Our target is cytochrome c prime, a helical heme-binding protein from Gammaproteobacteria. The site we are looking at spans several helices and a loop, and mixes nonpolar side chains with charged ones.

Here is the target: MLKKALIVSTALFAASVSAQAELFKPEDAVKYRQSLYQVMAAQAGVIGGMAKGEIDFDAAALHQRAINLSNAAGLLGETYFPETREVKASNMLAKGWEDREGMQARGKDFGEALQNLVQVSGEAGFDQAQARKAAGELFKTCKGCHDDYRKD

And here is the starting design, a 94-residue minibinder: GDDYDDFGDFNFRRALDLMRRFMKDHKDEFKDDPPFNELEDNFEKFSKKGKNPKNEDDREEAYSLFKQFFDFMDDNMPEEDPYFLIQLWLLFMS

Backbone model:
């Protein structure tokens, strides 16, 4: 699927560019983004439930949830183009748009922490304590993004 | 329109419910803690004003509330349930 898009001929490439432009009207991109965050939050909630013992811990199930979370996060970047800044339904803070480089750096850190969670959750012997440790690394990236938007 | 707002409304409502549940679960522990009492007061004031951010001023107020919440957690419960905080952050940032 993605490999085919990377190898696609000039004609398919041109069509793909045209379809992508029409697919991401600002209002649609914001709705898509909000749906992605809902998916991600649901995955994180199940992972957290296992880590806390509210749901029986199952390393293979947690691993699949981490993959789901990582895949959804990987789709976020295309939803943050300038025209989405003015969409009224967006919960995105104006300050995030003003510090675009900081936003990109935090997004990269978050994605790397998610990849680490995917990796360690797939290893033999992955357990509840390791899930909590990986969560700490992931939370640091969320806190970094939060802290970067300056205290008033 | 309204259909767009359904997903944003759900995410925002869910985030507020998670914060309310956290404060309820920890009220006895922090009932005499002024930072916690201030957080509770600000949460209740915001909740009475409306359910969803409707404009940039509402978004700024919502951000200020979440920032206050995360600052409280960082100061008082740095190791408590980081996946809860991740979930909350994801819903808020949508």
């Amino acid at each position: 699927m993605l490999k085919k898009a990377l190898i696609v001929s000039t004609a398919l490439f041109a069509a793909s560019v045209s379809a992508q432009a029409e697919l991401f009207k600002p209002e649609d991109a914001v709705k898509y983004r909000q749906s992605l965050y809902q998916v991600m939050a649901a995955q994180a909630g199940v992972i957290g439930g296992m880590a806390k013992g509210e749901i029986d811990f199952d390393a293979a199930a947690l691993h699949q949830r981490a993959i789901n979370l990582s895949n959804a996060a990987g789709l976020l970047g295309e939803t943050y183009f300038p025209e989405t800044r003015e969409v009224k339904a967006s919960n995105m803070l104006a300050k995030g748009w003003e510090d675009r480089e900081g936003m990109q750096a935090r997004g990269k850190d978050f994605g790397e922490a998610l990849q680490n969670l995917v990796q360690v959750s797939g290893e033999a012997g992955f357990d509840q304590a390791q899930a909590r440790k990986a969560a700490g690394e992931l939370f640091k990236t969320c806190k970094g993004c939060h802290d970067d938007y300056r205290k008033d | 329109g309204d259909d767009y707002d359904d997903f944003g409304d759900f995410n925002f409502r869910r985030a507020l419910d998670l914060m309310r549940r956290f404060m309820k679960d920890h009220k006895d522990e922090f009932k005499d803690d002024p930072p916690f009492n201030e957080l509770e007061d600000n949460f209740e004031k915001f909740s009475k004003k409306g359910k969803n951010p409707k404009n940039e001023d509402d978004r700024e107020e919502a951000y200020s509330l979440f920032k206050q919440f995360f600052d409280f957690m960082d100061d008082n419960m740095p190791e408590e349930d980081p996946y809860f905080l991740i979930q909350l952050w994801l819903l808020f940032m949508s």

Every structure and every verdict on binding comes from prediction, not measurement. Each step makes a few replacements in the best binder so far, which we call the baseline.

## Step 1: positions 26, 63 and 86

We begin with H26Y, Y63N and I86M. Predicted affinity decreases, and the starting design remains the baseline. There, H26 has no steady partner, Y63 rests on target L93, and I86, in binder helix 4, sits against target L138, F139 and C142. The variant cannot be placed reliably, so we cannot tell which contacts suffer.

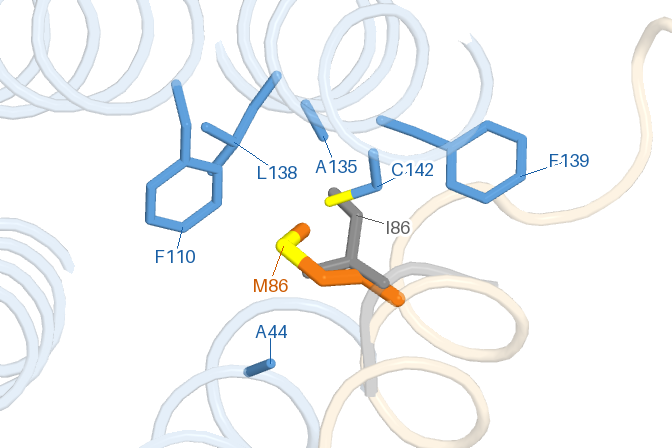
I86M near target F110, L138, F139 and C142, with the old side chain gray, the new one orange and the target's residues blue. Here and below, any dashes link polar atoms that lie close in one sampled model; only those that persist from model to model count as bonds in the text.

## Step 2: positions 56, 59 and 90

E56D, R59W and L90V are predicted to destabilize the complex, and are dropped. E56 has no lasting contact, but R59 in helix 3 hydrogen-bonds to the target backbone at K88 and S90, and L90 in helix 4 covers target Y37, M40 and A41. The new arrangement is uncertain. Plausibly, tryptophan cannot reproduce arginine's bonds, or valine is too short.

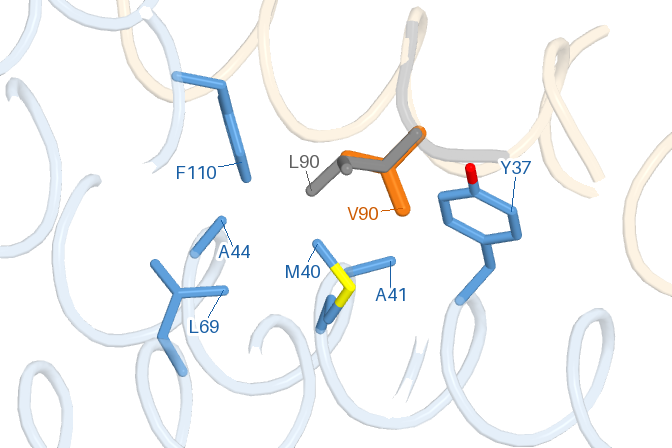
L90V beside target Y37, M40 and A41.

## Step 3: positions 10, 56 and 86

With F10L, E56G and I86M, predicted affinity decreases and the baseline holds. F10 in helix 1 normally leans on target Q38. Leucine offers less surface, and glycine may loosen helix 3, but without a trustworthy bound structure these are guesses.

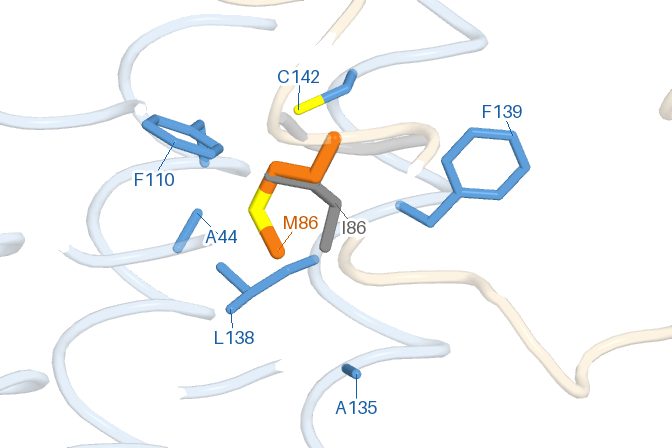
I86M among target A44, F110, L138 and F139.

## Step 4: positions 53, 63 and 81

Next come P53E, Y63F and D81L, which are predicted to destabilize the complex. We leave them behind. Leucine cannot keep the salt bridge from D81 to target K52, a possible cost. Position 63 also loses its hydroxyl and a loop loses its rigid proline, but the variant's placement is too doubtful to separate these effects.

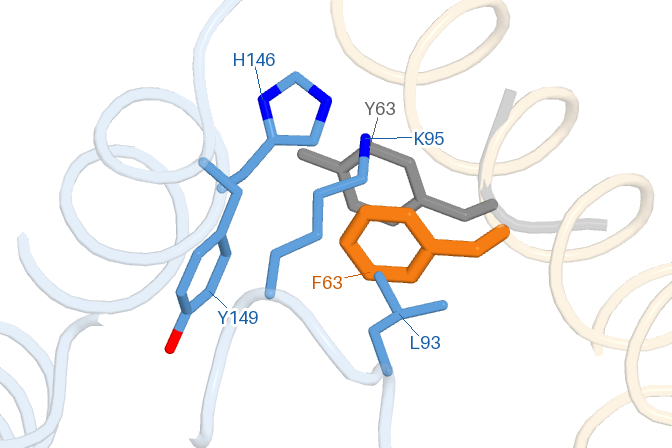
Y63F, overlaid on the baseline's pose, near target L93, K95, H146 and Y149.

## Step 5: positions 7, 90 and 93

F7R, L90N and M93L decrease predicted affinity, so none is kept. In the baseline, F7 only grazes the target and M93 lies on target Y37. We have no dependable new structure, but polar asparagine at 90 seems a poor match for the nonpolar patch around target M40.

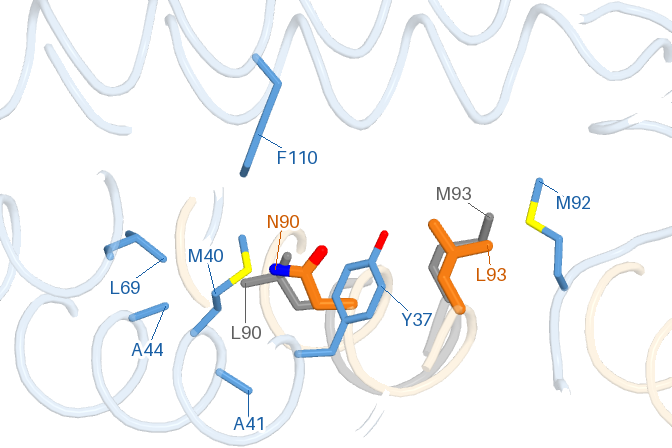
L90N and M93L, overlaid on the baseline's pose, with target Y37, M40, A41 and M92.

## Step 6: positions 82, 86 and 92

P82H, I86M and F92M, all in helix 4, increase predicted affinity and give us a new baseline. M86 keeps target L138 and F139 and trades C142 for F110, perhaps because an unbranched, flexible chain reaches farther. H82 only brushes target F139, where proline lay against both A135 and F139, and position 92 stays marginal.

Elsewhere, binder E79 gains a salt bridge to target K140, while Y83 loses several contacts. Notice that I86M also appeared in two losing sets: a group's outcome need not be that of each member.

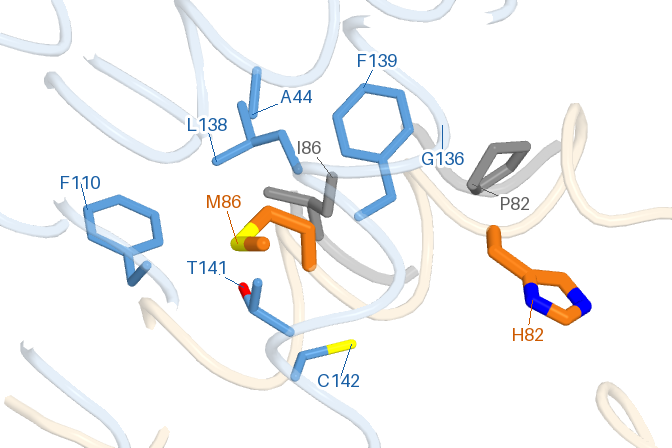
I86M and P82H with target F110, L138, F139 and C142.

## Step 7: positions 63, 67 and 90

Now take Y63I, K67Y and L90K. Predicted affinity decreases sharply, and we keep the baseline, in which Y63 meets target R150 and K67 meets H146 and R150. No reliable binding mode emerges. My suspicion falls on K90, since burying a charge against target Y37, M40 and A41 should be costly, though it is not tested alone.

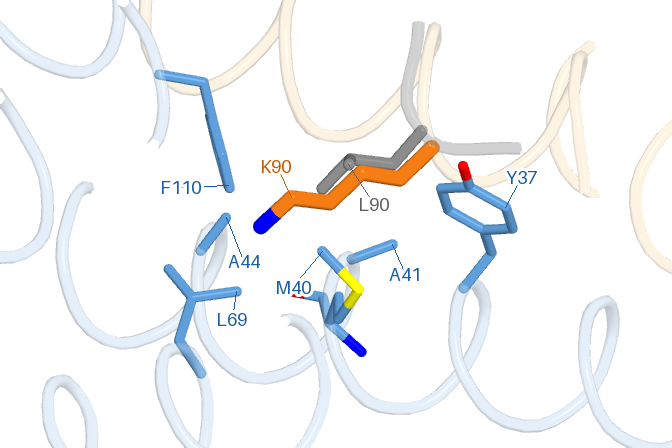
L90K, overlaid on the baseline's pose, facing target Y37, M40 and A41.

## Step 8: positions 6 and 83

The pair D6E and Y83L is predicted to destabilize the complex and is discarded. Position 6 has no steady contact either way. Y83 lies across target G45, G48 and F139 and hydrogen-bonds to target E54, whereas leucine meets G48 and A135 and has no such bond. Binder M86 also slips off target F110 and F139, so some of the cost may be indirect.

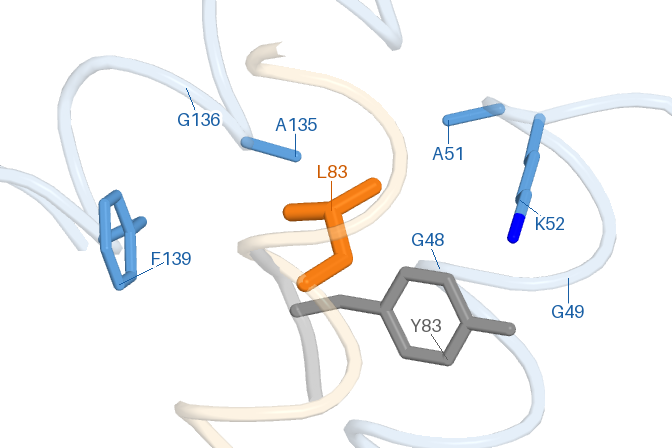
Y83L near target G48, A135 and F139.

## Step 9: positions 71 and 90

With D71M and L90A, predicted affinity decreases, leaving the baseline unchanged. Position 71 goes from skimming target H146 to resting on R150. Alanine at 90, however, retains only target Y37, giving up M40 and A41. That loss of nonpolar packing probably outweighs the gain.

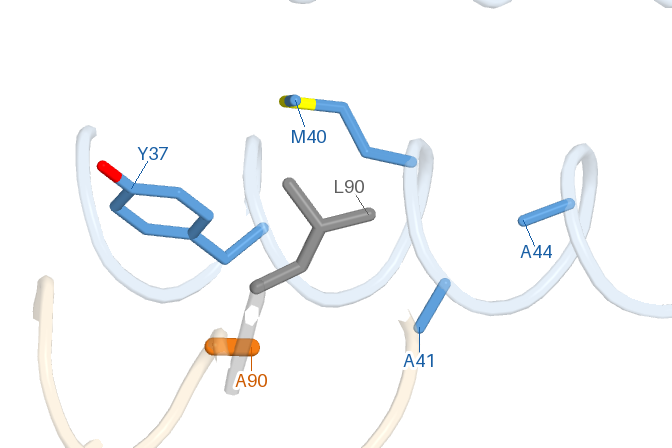
L90A opposite target Y37, M40, A41 and A44.

## Step 10: positions 54 and 67

K54E and K67W are predicted to stabilize the complex, and both join the baseline. K67 sat close to target R150, positive beside positive. Tryptophan removes that pairing and lays its broad ring against target H146 and Y149. In the binder loop, E54 makes fuller contact with target K88 than lysine did. Both replacements plausibly relieve repulsion, and we cannot divide the credit.

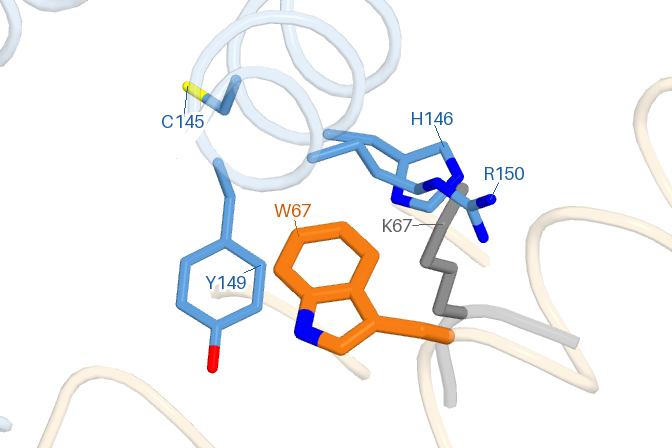
K67W alongside target H146, Y149 and R150.

## Step 11: positions 12, 87 and 94

What about F12L, Q87T and S94L? Predicted affinity decreases, and we set them aside. Position 12 loses its contact with target N91, and the hydrogen bond from position 87 shifts along the target backbone from A41 to G45. Leucine at 94 touches target M92 but gives up serine's hydrogen bonds to Q34 and N91, suggesting that a small polar residue suits this end of the binder.

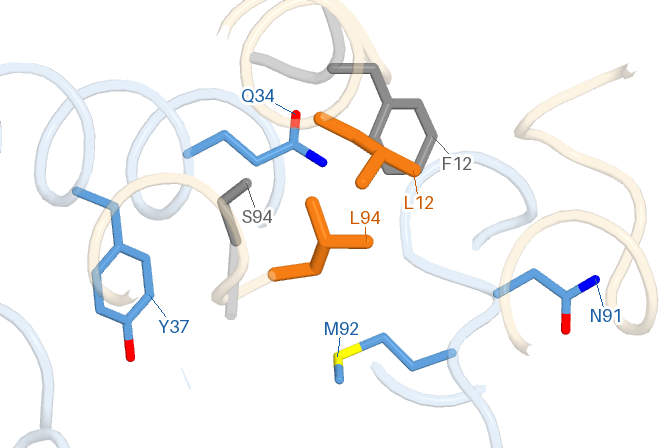
S94L and F12L with target Q34, Y37, N91 and M92.

## Step 12: positions 63, 90 and 93

Y63N, L90F and M93A increase predicted affinity, and we carry all three forward. F90 keeps leucine's partners, target Y37, M40 and A41, and extends to L69 and F110. The ring apparently fills space that leucine left empty. Binder A93 meets target W97 instead of Y37, and its small size may make room for that ring, one helical turn away. N63 touches target L93, as tyrosine did.

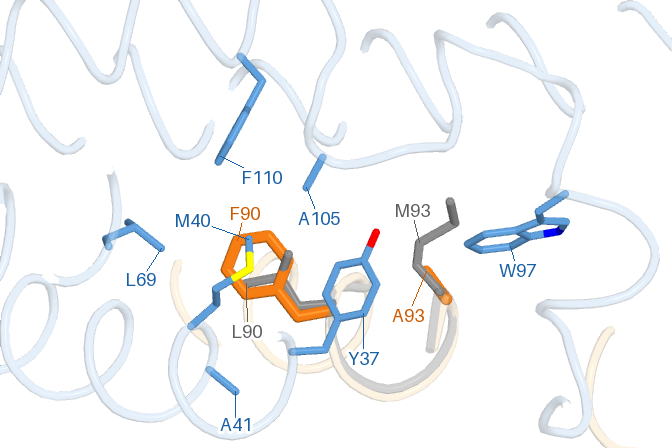
L90F and M93A among target Y37, M40, L69, W97 and F110.

## Step 13: positions 7, 83 and 84

Together, F7I, Y83A and F84I are predicted to stabilize the complex, so the baseline moves again. I7 keeps target K31 and adds Q34. A83 retains target F139 but loses G45, G48 and the bond to target E54, while position 84 has no steady partner before or after.

A backbone hydrogen bond appears between binder M92 and target L93, and the salt bridge from E79 to target K140 disappears. These mixed changes do not clearly explain the gain.

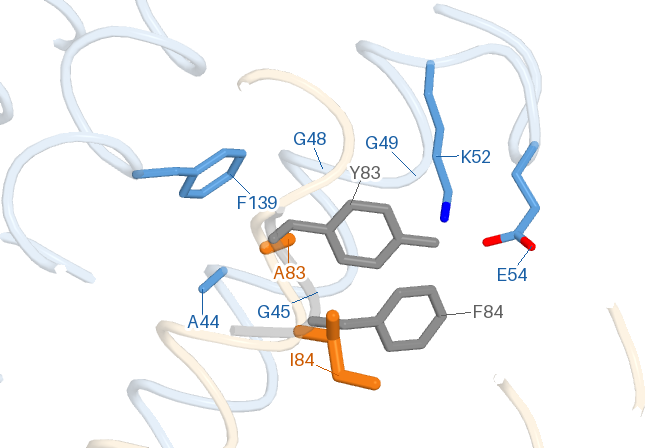
Y83A and F84I, shown with target G45, G48, E54 and F139.

## Step 14: positions 9, 53 and 90

D9T, P53D and F90L bring a large decrease in predicted affinity, and the baseline stays. Returning to leucine at 90 loses target F110. Position 53 lets go of target S90 and M92, position 9 loses its faint touch on S90, and binder F12 and A62 also leave target M92. The damage may therefore come from both the nonpolar pocket and the target's loop.

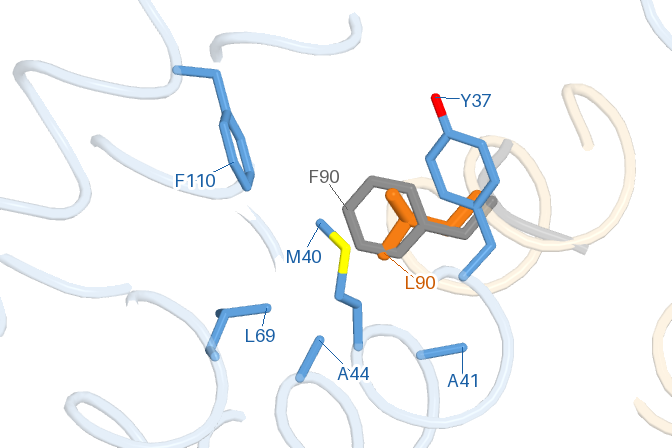
F90L with target Y37, M40, A41 and F110.

## Step 15: positions 81, 90 and 91

D81N, F90W and L91I are predicted to destabilize the complex greatly, and are not kept. In the baseline, D81 lies against target K52 and L91 against Q38 and A41. Tryptophan may be too bulky for the pocket that holds F90, though the lost charge at 81 or the altered branching at 91 could also matter. The variant's position is too uncertain to decide.

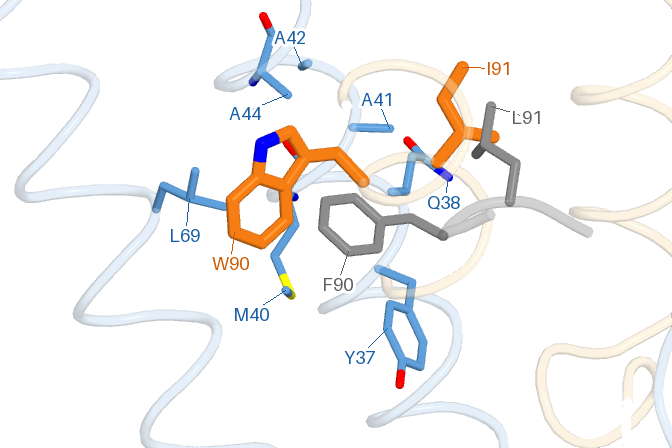
F90W and L91I, overlaid on the baseline's pose, near target Y37, Q38, M40 and A41.

## What this target wants

The best design is the one from step 13, with a confidently modelled interface and predicted affinity far above the start: GDDYDDIGDFNFRRALDLMRRFMKDHKDEFKDDPPFNELEDNFEKFSKKGKNPENEDDREEANSLFWQFFDFMDDNMPEEDHAILMQLWFLMAS

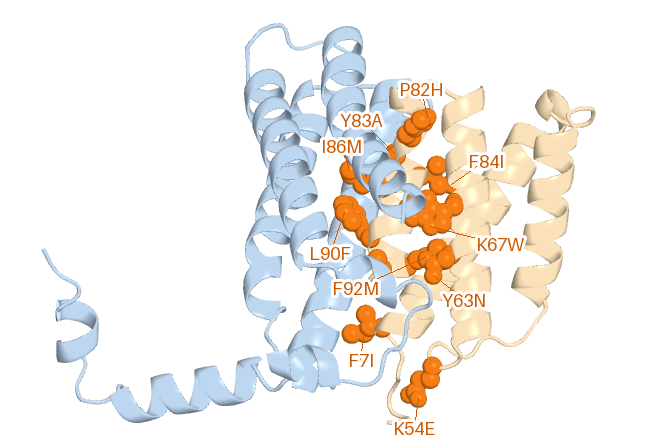
The whole final complex, with the target pale blue, the binder pale orange and side chains that differ from the start as orange spheres.

The predictions favor a nonpolar face on binder helix 4. Phenylalanine at 90 spans target Y37, M40, A41 and F110, flexible methionine at 86 reaches F110, L138 and F139, and binder W89 and a small alanine at 93 meet target W97.

Around that core, they favor a broad aromatic at 67 against target H146 and Y149, and an acid at 54 opposite target K88. Binder F12, P53 and R59 hold the target loop at M92, while nonpolar I7 and hydrogen-bonding N11 and S94 gather around target Q34.

They argue against short, polar, charged or oversized side chains at 90, acids in place of P53, and lysines facing the target's positive charges. Because every replacement came with others, treat each preference as an inference from combinations.